# Antibody variants against a carboxymuconolactone decarboxylase family protein

The target is a carboxymuconolactone decarboxylase family protein from Alphaproteobacteria, possibly a single domain of it. The site is mostly helical, with a few loop residues, and mixes charged and nonpolar side chains. The binder is an antibody Fv.

Target sequence: MTGFKIDAKARLSIELALTAGRRDPIFVRQQEKDAKALGMTGAEIDLARNGSSFDFQLSRAMALALSSNAENRERGMKAGLDAQACADIERIAASYINRSQLRSA

Starting design: VH: QVQLQQSGPRLVRPSQTLSLTCAISGDSISSLGYSWSWIRQSPSRGLEWLGRTDPNDPSRNKYAVSVESRITVNPDTSRNQFTLQLNSVTPEDTALYYCARGLPLLDLPDLFLYWGQGTLVTVSS VL: QSALTQPASVSGSPGQSITISCTGTSSNVGRGDNVHWYQQHPDKAPKVLLYEVSKRASGVSSRFSGSKSGNTASLTISGLQAEDQADYHCQSLDSSGRTVFGGGTKLTVL

The predicted pose of the binder on its target:
Amino acid sequence: MTGFKIDAKARLSIELALTAGRRDPIFVRQQEKDAKALGMTGAEIDLARNGSSFDFQLSRAMALALSSNAENRERGMKAGLDAQACADIERIAASYINRSQLRSA
Amino acid sequence: QVQLQQSGPRLVRPSQTLSLTCAISGDSISSLGYSWSWIRQSPSRGLEWLGRTDPNDPSRNKYAVSVESRITVNPDTSRNQFTLQLNSVTPEDTALYYCARGLPLLDLPDLFLYWGQGTLVTVSS
Amino acid sequence: QSALTQPASVSGSPGQSITISCTGTSSNVGRGDNVHWYQQHPDKAPKVLLYEVSKRASGVSSRFSGSKSGNTASLTISGLQAEDQADYHCQSLDSSGRTVFGGGTKLTVL
């Protein structure tokens, strides 16, 4: 299977997109350090916070994470995400939405 | 930057409970996307992962088979720390104990980017 | 007894290449990219060297490379230097969600 795989950089990119609205400078700075420790560039981090990537498949994965609907799932699958990858992305997104709502009250 | 500061006794008698604390600074233990583990090291066994806690997803809490009947790893969000309790220790529990922050990865091992300073614990009578 | 098998020690001279193996099972090392490597200098905590078999952490020299075949992962250090003298640990995840480590390898640079 040679398609999209949720590796460490993909996971961090998705998390950067999902948490881009966080206003806690300590969290934001630490998240950047984690991403840089895995070799992400400043440009990659900035793009991920805007929900995009230089990698087309990852951009589609982030779009699905930010808005989990049938259209984005279909676009992801056309880009090469298999059904398991889409389900995993949706599960990651759901866990962050729940945690964000609990914290932001 | 996140830092992990360990504390606890350095000598414990056989049959007692070993208790160690890992205090977190520079981030919250409740921050999304992280797990917290205890890992020990001895010359005879190398690194040995003991267990993890994920305050935001308790279904990810897990202990190593070798210690699962004796170990508890608990978060304390109000004090921004987590603890290790290892019951009924023997001299074989003598080791250098580390706490570590894990970056959870889907279907891959947690990646330990940040570690405490280590606490050498001797179990002897 | 470690869940993953590494040689206890390996040695080499400056400029040489050496390889450290990490052997597990189909339920851990043999699954996907299920291996990380840590470098540990004396009196210091381990530091991430490679993750997901072959990806280098930031700041890690391209002299360090990783590969895997079957249930054995390999860390290769080319152009060996004195500062590479350290302990090296492999990590995997078993099918039950537990982290497992190798026994560690002491690399001596002669």
């Amino acid at each position: 299977m040679t398609g999209f795989k949720i590796d460490a950089k993909a996971r961090l990119s998705i998390e950067l997109a999902l948490t881009a609205g966080r206003r806690d400078p300590i969290f934001v700075r630490q998240q950047e350090k984690d991403a840089k420790a895995l070799g992400m560039t400043g440009a990659e981090i900035d793009l991920a916070r805007n929900g995009s990537s230089f990698d087309f498949q990852l951009s589609r994965a982030m779009a699905l994470a930010l808005s989990s609907n049938a259209e984005n799932r279909e676009r992801g699958m056309k880009a090469g995400l298999d059904a398991q990858a889409c389900a995993d992305i949706e599960r990651i997104a759901a866990s962050y939405i729940n945690r964000s709502q609990l914290r932001s009250a | 930057q996140v830092q992990l500061q360990q504390s606890g006794p350095r000598l414990v008698r056989p049959s007692q409970t070993l208790s160690l604390t890992c205090a977190i600074s520079g981030d919250s233990i409740s921050s999304l996307g992280y797990s917290w583990s205890w890992i020990r090291q001895s010359p005879s066994r190398g690194l040995e992962w003991l267990g993890r806690t994920d305050p935001n997803d308790p279904s990810r809490n897990k202990y190593a088979v070798s210690v699962e009947s004796r170990i508890t790893v608990n978060p304390d969000t109000s004090r921004n720390q987590f603890t290790l309790q290892l019951n009924s220790v023997t001299p074989e529990d003598t080791a250098l104990y580390y706490c570590a922050r894990g970056l959870p990865l889907l279907d891959l091992p947690d990646l330990f980017l940040y570690w405490g300073q280590g606490t050498l614990v001797t179990v002897s009578s | 007894q470690s869940a993953l098998t590494q040689p206890a020690s390996v040695s080499g001279s400056p400029g040489q290449s050496i390889t450290i193996s990490c052997t597990g099972t189909s339920s851990n090392v043999g699954r996907g990219d299920n291996v990380h490597w840590y470098q540990q200098h004396p009196d210091k905590a381990p530091k991430v060297l490679l993750y997901e078999v072959s990806k280098r952490a930031s700041g890690v020299s391209s002299r360090f490379s990783g590969s895997k075949s079957g249930n054995t992962a390999s860390l290769t250090i080319s152009g060996l230097q004195a500062e590479d003298q350290a302990d090296y640990h492999c990590q995997s995840l078993d099918s039950s969600g537990r982290t497992v480590f190798g026994g560690g390898t002491k690399l001596t640079v002669l």

All structures and outcomes here are computed, and none has been checked by experiment. Binder residues are marked VH or VL and numbered sequentially along each chain, without an antibody numbering scheme. Each variant is made from, and compared with, the incumbent, meaning the best design so far.

## 1. VH S31E

VH Ser31, in CDR-H1, only grazes target Phe27 and Arg103. With glutamate here, predicted binding is much stronger, and the variant becomes the incumbent.

VH Glu31 forms a salt bridge with target Arg22 and rests against Phe27. The backbone hydrogen bond to target Arg99 also shifts from VH Asn56 to VH Ser30. The longer, acidic side chain probably helps by reaching a positive charge that serine cannot.

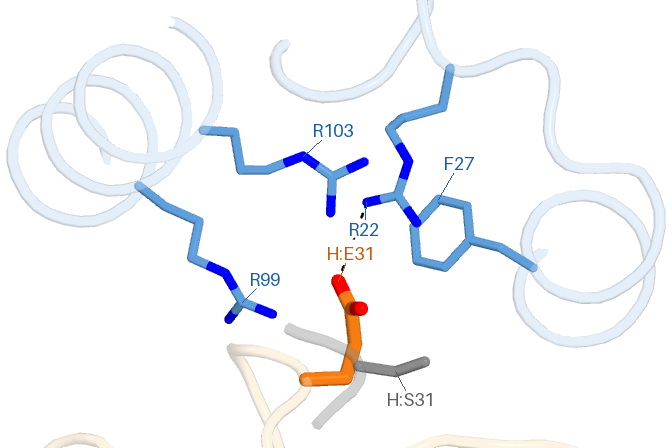
VH S31E near target Arg22, Phe27, Arg99 and Arg103, with the old side chain gray, the new one orange and target residues blue. Only one of the repeated predictions is pictured each time, with dashes for its possible hydrogen bonds; only those that persist from model to model count as bonds in the text.

## 2. VH L111I

In CDR-H3, VH Leu111 makes only light contact with target Leu38. Its isomer isoleucine gives stronger predicted binding, so the edit is carried forward.

VH Ile111 sits more firmly against target Leu38, and VH Tyr34 regains packing against target Asp34. Branching closer to the backbone seems to fit this nonpolar spot better.

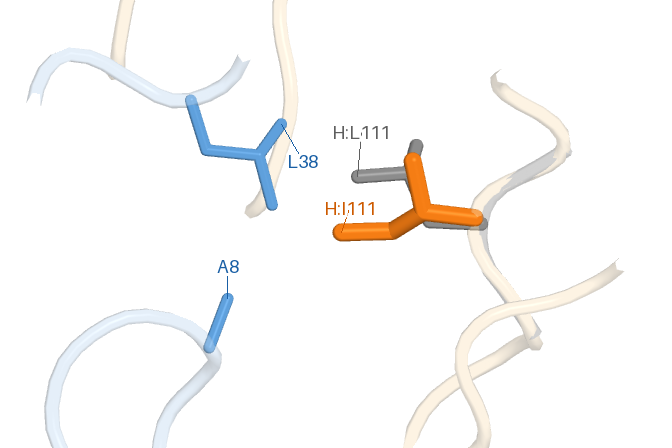
VH L111I beside target Ala8 and Leu38.

## 3. VL S58W

VL Ser58, in CDR-L2, lies against target Ala37, and their backbones share a hydrogen bond. Predicted binding is about the same with tryptophan, and the incumbent stays.

Both contacts persist and the ring adds none. A backbone interaction plausibly depends little on the side chain.

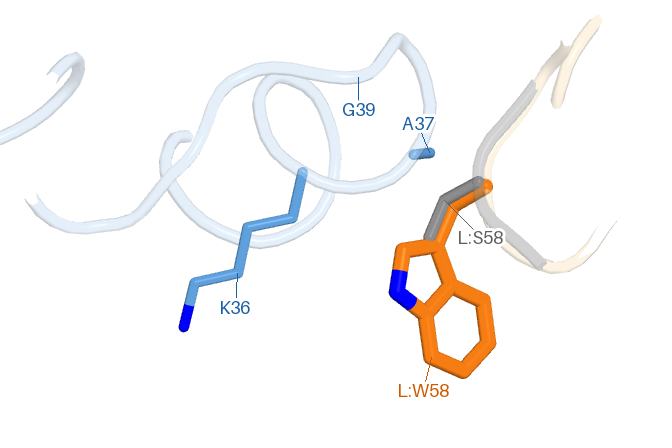
VL S58W with target Lys36, Ala37 and Gly39.

## 4. VL A57D

The neighbouring VL Ala57 just brushes target Ala37. Aspartate makes predicted binding much weaker and is not kept.

The variant cannot be placed reliably on the target. One possible cause is the cost of stripping water from a carboxylate beside the nonpolar target residues Ala37 and Leu38.

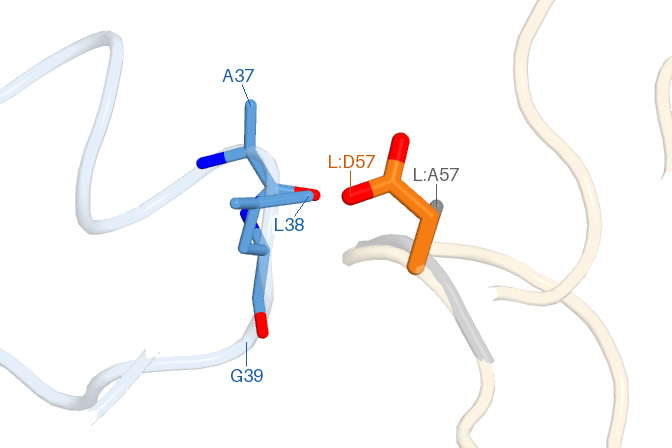
VL A57D laid onto the incumbent's pose, near target Ala37, Leu38 and Gly39.

## 5. VH L106Y

VH Leu106, in CDR-H3, contacts target Ile6 and Asp88. Tyrosine leaves predicted binding essentially unchanged, so leucine remains.

The ring still meets target Asp88 but exchanges Ile6 for Ile92, apparently an even trade of nonpolar contacts.

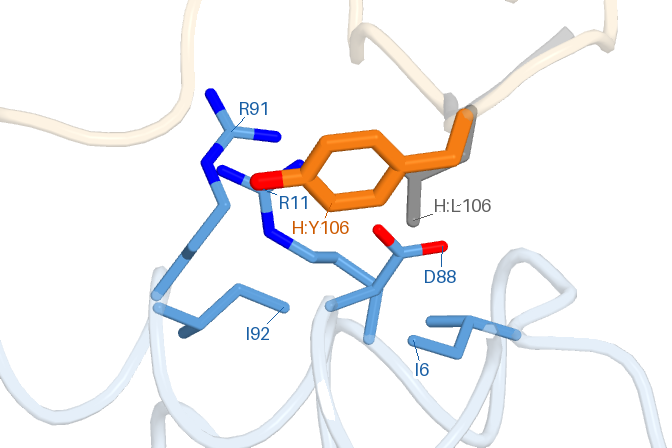
VH L106Y among target Ile6, Asp88 and Ile92.

## 6. VH L113Y

VH Leu113, also in CDR-H3, nestles against target Ala37 and Leu38. Predicted binding is far weaker with tyrosine, and the edit is dropped.

No dependable model of the complex emerges. The larger, rigid ring may not fit the space that leucine fills.

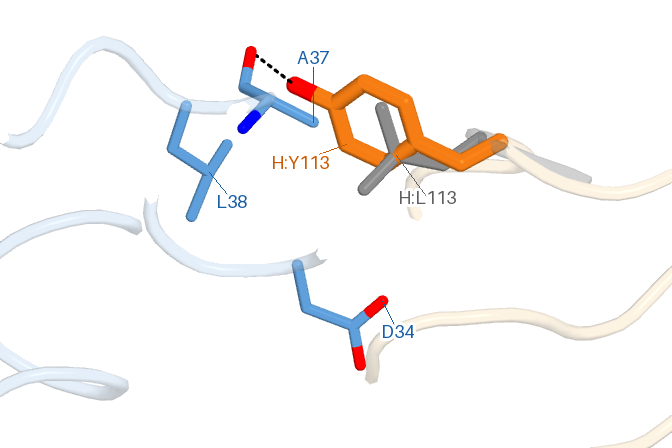
VH L113Y with target Asp34, Ala37 and Leu38.

## 7. VH I111Y

This edit puts tyrosine in place of VH Ile111, which leans on target Leu38. The result is much weaker predicted binding, and isoleucine stays.

The binding geometry is too uncertain to assign contacts. Crowding by the aromatic ring is a reasonable guess.

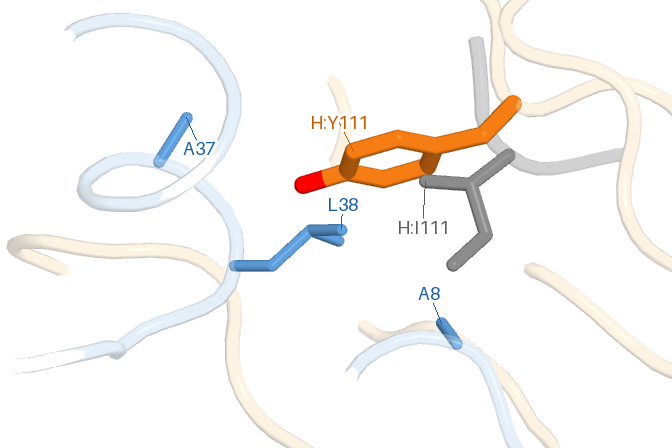
VH I111Y near target Ala8, Ala37 and Leu38.

## 8. VL E52N

VL Glu52, in CDR-L2, hydrogen-bonds to the backbone of target Ala8 and lies against target Asp7, despite their shared negative charge. With neutral asparagine, predicted binding is much weaker. The incumbent stands.

VL Asn52 keeps both contacts without the repulsion. Elsewhere, VH Asp107 comes close to the like-charged target Asp88, VH Tyr34 loses its packing against target Asp34, and VL Lys55 settles against target Asp7. These changes do not clearly explain so large a loss.

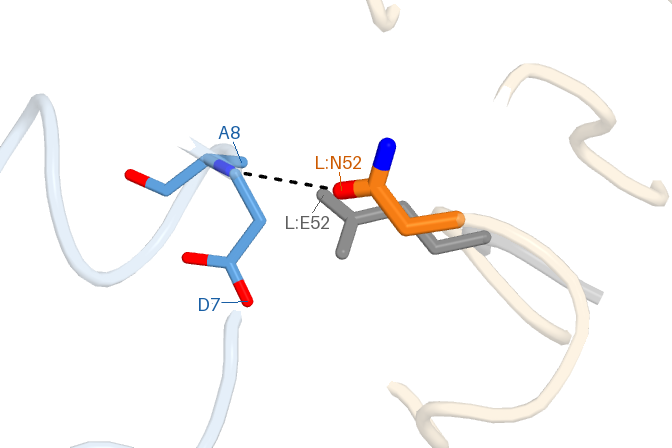
VL E52N beside target Asp7 and Ala8.

## 9. VL E52D

Aspartate keeps the charge of VL Glu52 while shortening its reach toward target Asp7 and Ala8. Predicted binding is weaker, so glutamate is retained.

VL Asp52 loses the packing and the hydrogen bond but stays near the charge of target Asp7. Both shorter replacements fare worse, which hints that glutamate's length matters.

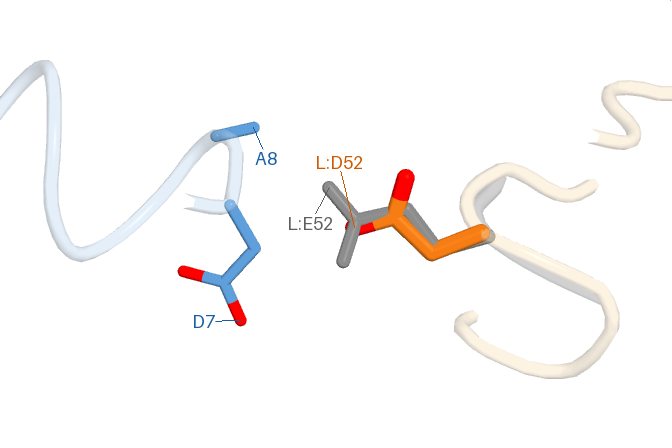
VL E52D beside target Asp7 and Ala8.

## 10. VL A57Y

VL Ala57, with its faint contact to target Ala37, now becomes tyrosine. Predicted binding hardly moves, and alanine stays.

The ring lies against target Ala37 and Leu38, and VH Asp57 gains a salt bridge to target Arg91. Lost VH packing against target Lys33, Asp34 and Arg99 may offset this. Since a large residue is tolerated at VL position 57, the trouble with aspartate there is probably its charge.

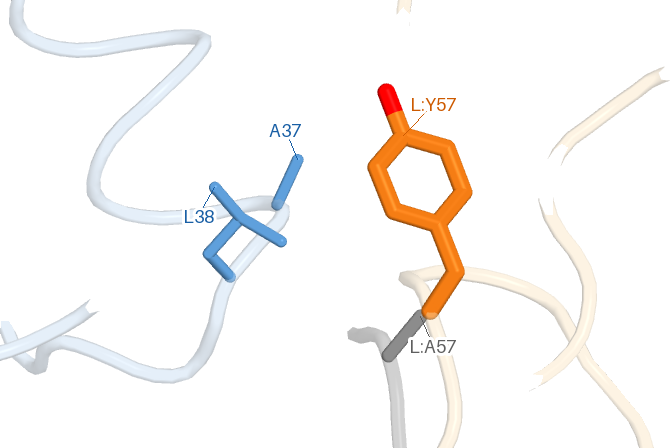
VL A57Y with target Ala37 and Leu38.

## 11. VH Y114F

VH Tyr114, in CDR-H3, hydrogen-bonds to target Gln30 and Asp34. Phenylalanine, which lacks only the hydroxyl, gives weaker predicted binding and is set aside.

Both bonds disappear, leaving the ring in marginal contact. The hydroxyl appears to be what ties this position to the target helix.

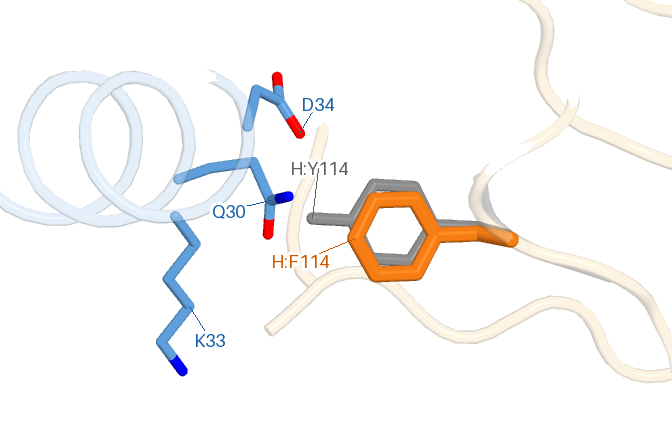
VH Y114F near target Gln30, Lys33 and Asp34.

## 12. VH I111F

Here phenylalanine replaces VH Ile111 against target Leu38. Predicted binding comes out far weaker, and the incumbent is unchanged.

The ring still meets target Leu38, but VH Leu113 no longer does, and VH Tyr34 loses packing against target Asp34. With both aromatics faring badly, bulk is a likelier cause than tyrosine's hydroxyl.

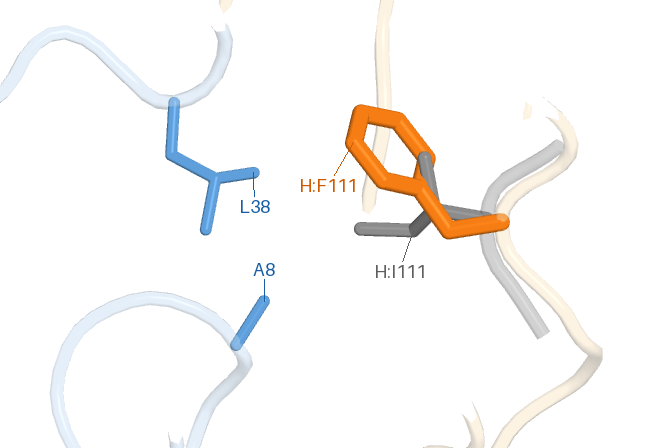
VH I111F beside target Ala8 and Leu38.

## 13. VH N56D

VH Asn56, in CDR-H2, forms a hydrogen bond with target Arg99. Aspartate brings no real change in predicted binding and is not adopted.

The contact becomes a salt bridge. The added attraction may be cancelled by the cost of drawing a charged group out of water.

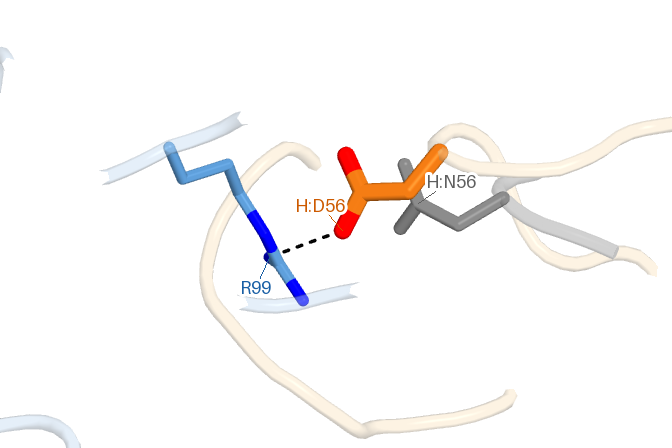
VH N56D with target Arg99.

## 14. VH Y114E

Glutamate takes the place of VH Tyr114, the hydrogen-bond partner of target Gln30 and Asp34. This variant has weaker predicted binding, so tyrosine stays.

VH Glu114 forms a salt bridge with target Lys33 but sits near the negative Asp34, and several CDR-H1 contacts rearrange. As with phenylalanine, the missing hydrogen bonds probably account for the loss, perhaps helped here by repulsion.

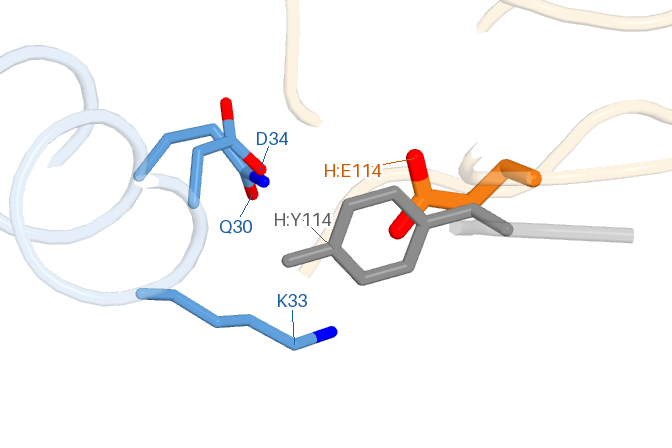
VH Y114E near target Gln30, Lys33 and Asp34.

## 15. VH L103R

VH Leu103, in CDR-H3, makes a nonpolar contact with target Leu12. Predicted binding holds level with arginine, and leucine is kept.

The arginine gives up that contact and pairs with target Glu15 while approaching the positive target Arg11. Gains and costs seem to balance.

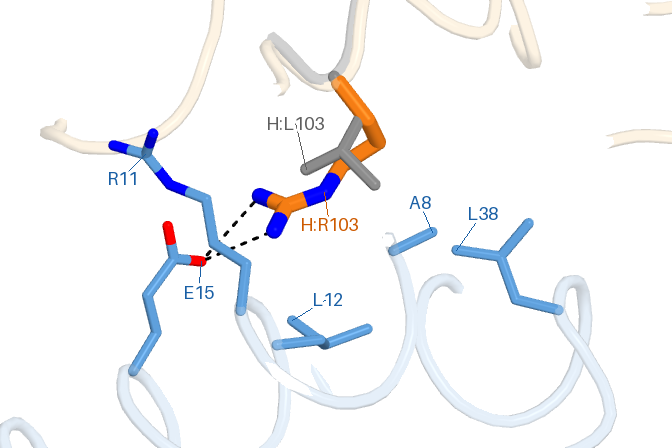
VH L103R among target Arg11, Leu12 and Glu15.

## 16. VH L32Q

In CDR-H1, VH Leu32 rests on target Tyr96 and Arg99. Glutamine yields similar predicted binding, leaving the incumbent in place.

VH Gln32 stays against target Tyr96, adds a backbone hydrogen bond to it and bonds to target Ser95. These polar contacts may simply make up for the lost packing on target Arg99.

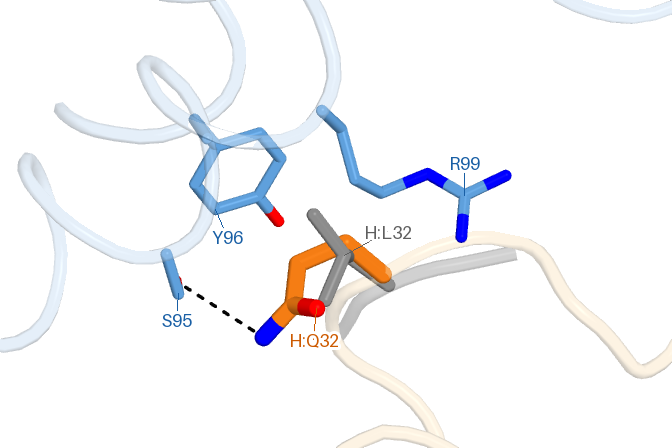
VH L32Q with target Ser95, Tyr96 and Arg99.

## 17. VH P104A

VH Pro104, in CDR-H3, scarcely reaches target Arg11. Predicted binding is stronger with alanine, and this variant becomes the incumbent.

The backbone of VH Ala104 hydrogen-bonds to target Arg11. VH Tyr34 gains a hydrogen bond to target Glu15 while losing packing against Asp34. Removing proline's ring probably lets the loop adjust toward the target.

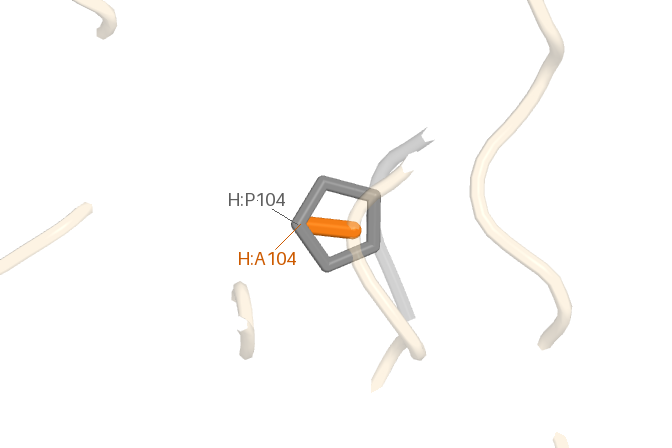
VH P104A, with no target residue close enough to be drawn.

## 18. VL Y51G

The framework residue VL Tyr51 lies against target Ala8 and Leu38 and hydrogen-bonds to the latter's backbone. Glycine makes predicted binding much weaker, and tyrosine is retained.

The complex has no trustworthy pose. Deleting the side chain likely leaves a gap where the ring bridges two parts of the site.

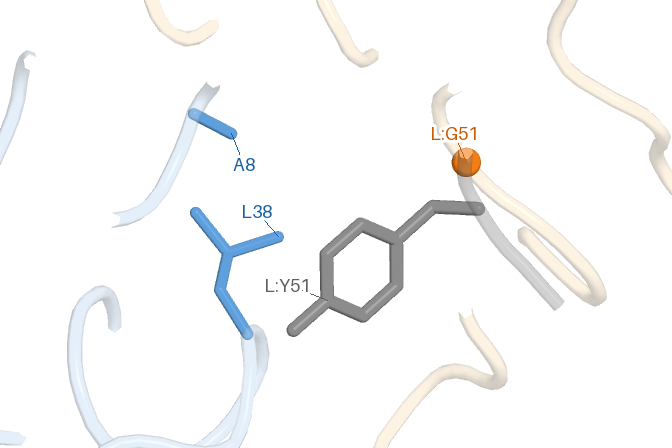
VL Y51G beside target Ala8 and Leu38.

## What the predictions favor

The best design overall carries VH S31E/P104A/L111I. Its predicted binding is much stronger than that of the start, and its interface is modelled with confidence.

Final design: VH: QVQLQQSGPRLVRPSQTLSLTCAISGDSISELGYSWSWIRQSPSRGLEWLGRTDPNDPSRNKYAVSVESRITVNPDTSRNQFTLQLNSVTPEDTALYYCARGLALLDLPDIFLYWGQGTLVTVSS VL: QSALTQPASVSGSPGQSITISCTGTSSNVGRGDNVHWYQQHPDKAPKVLLYEVSKRASGVSSRFSGSKSGNTASLTISGLQAEDQADYHCQSLDSSGRTVFGGGTKLTVL

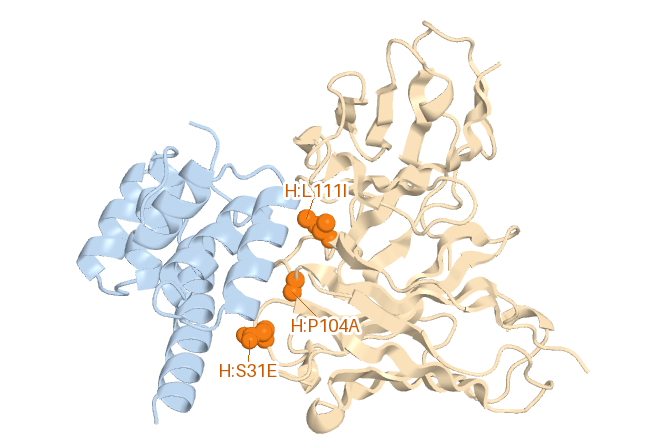
The whole final complex, with the target pale blue, the binder pale orange and side chains that differ from the start as orange spheres.

The predictions favor a close nonpolar fit around target Ala8, Ala37 and Leu38, supplied by VH Ile111, VH Leu113 and VL Tyr51. Aromatic rings at those two VH positions, loss of the VL tyrosine's side chain and a negative charge at VL position 57 are best avoided.

Around this patch, they favor polar groups that reach specific partners: VH Glu31 for target Arg22 and Arg103, the VH Tyr114 hydroxyl for target Gln30 and Asp34, and VL Glu52 over shorter residues beside target Asp7 and Ala8. Alanine is preferred to proline at VH position 104, where the backbone bonds to target Arg11.

VH positions 32, 56, 103 and 106 and VL position 58 tolerate the replacements tried, without benefit. On this target, a bigger side chain or a new salt bridge is not in itself enough for stronger predicted binding.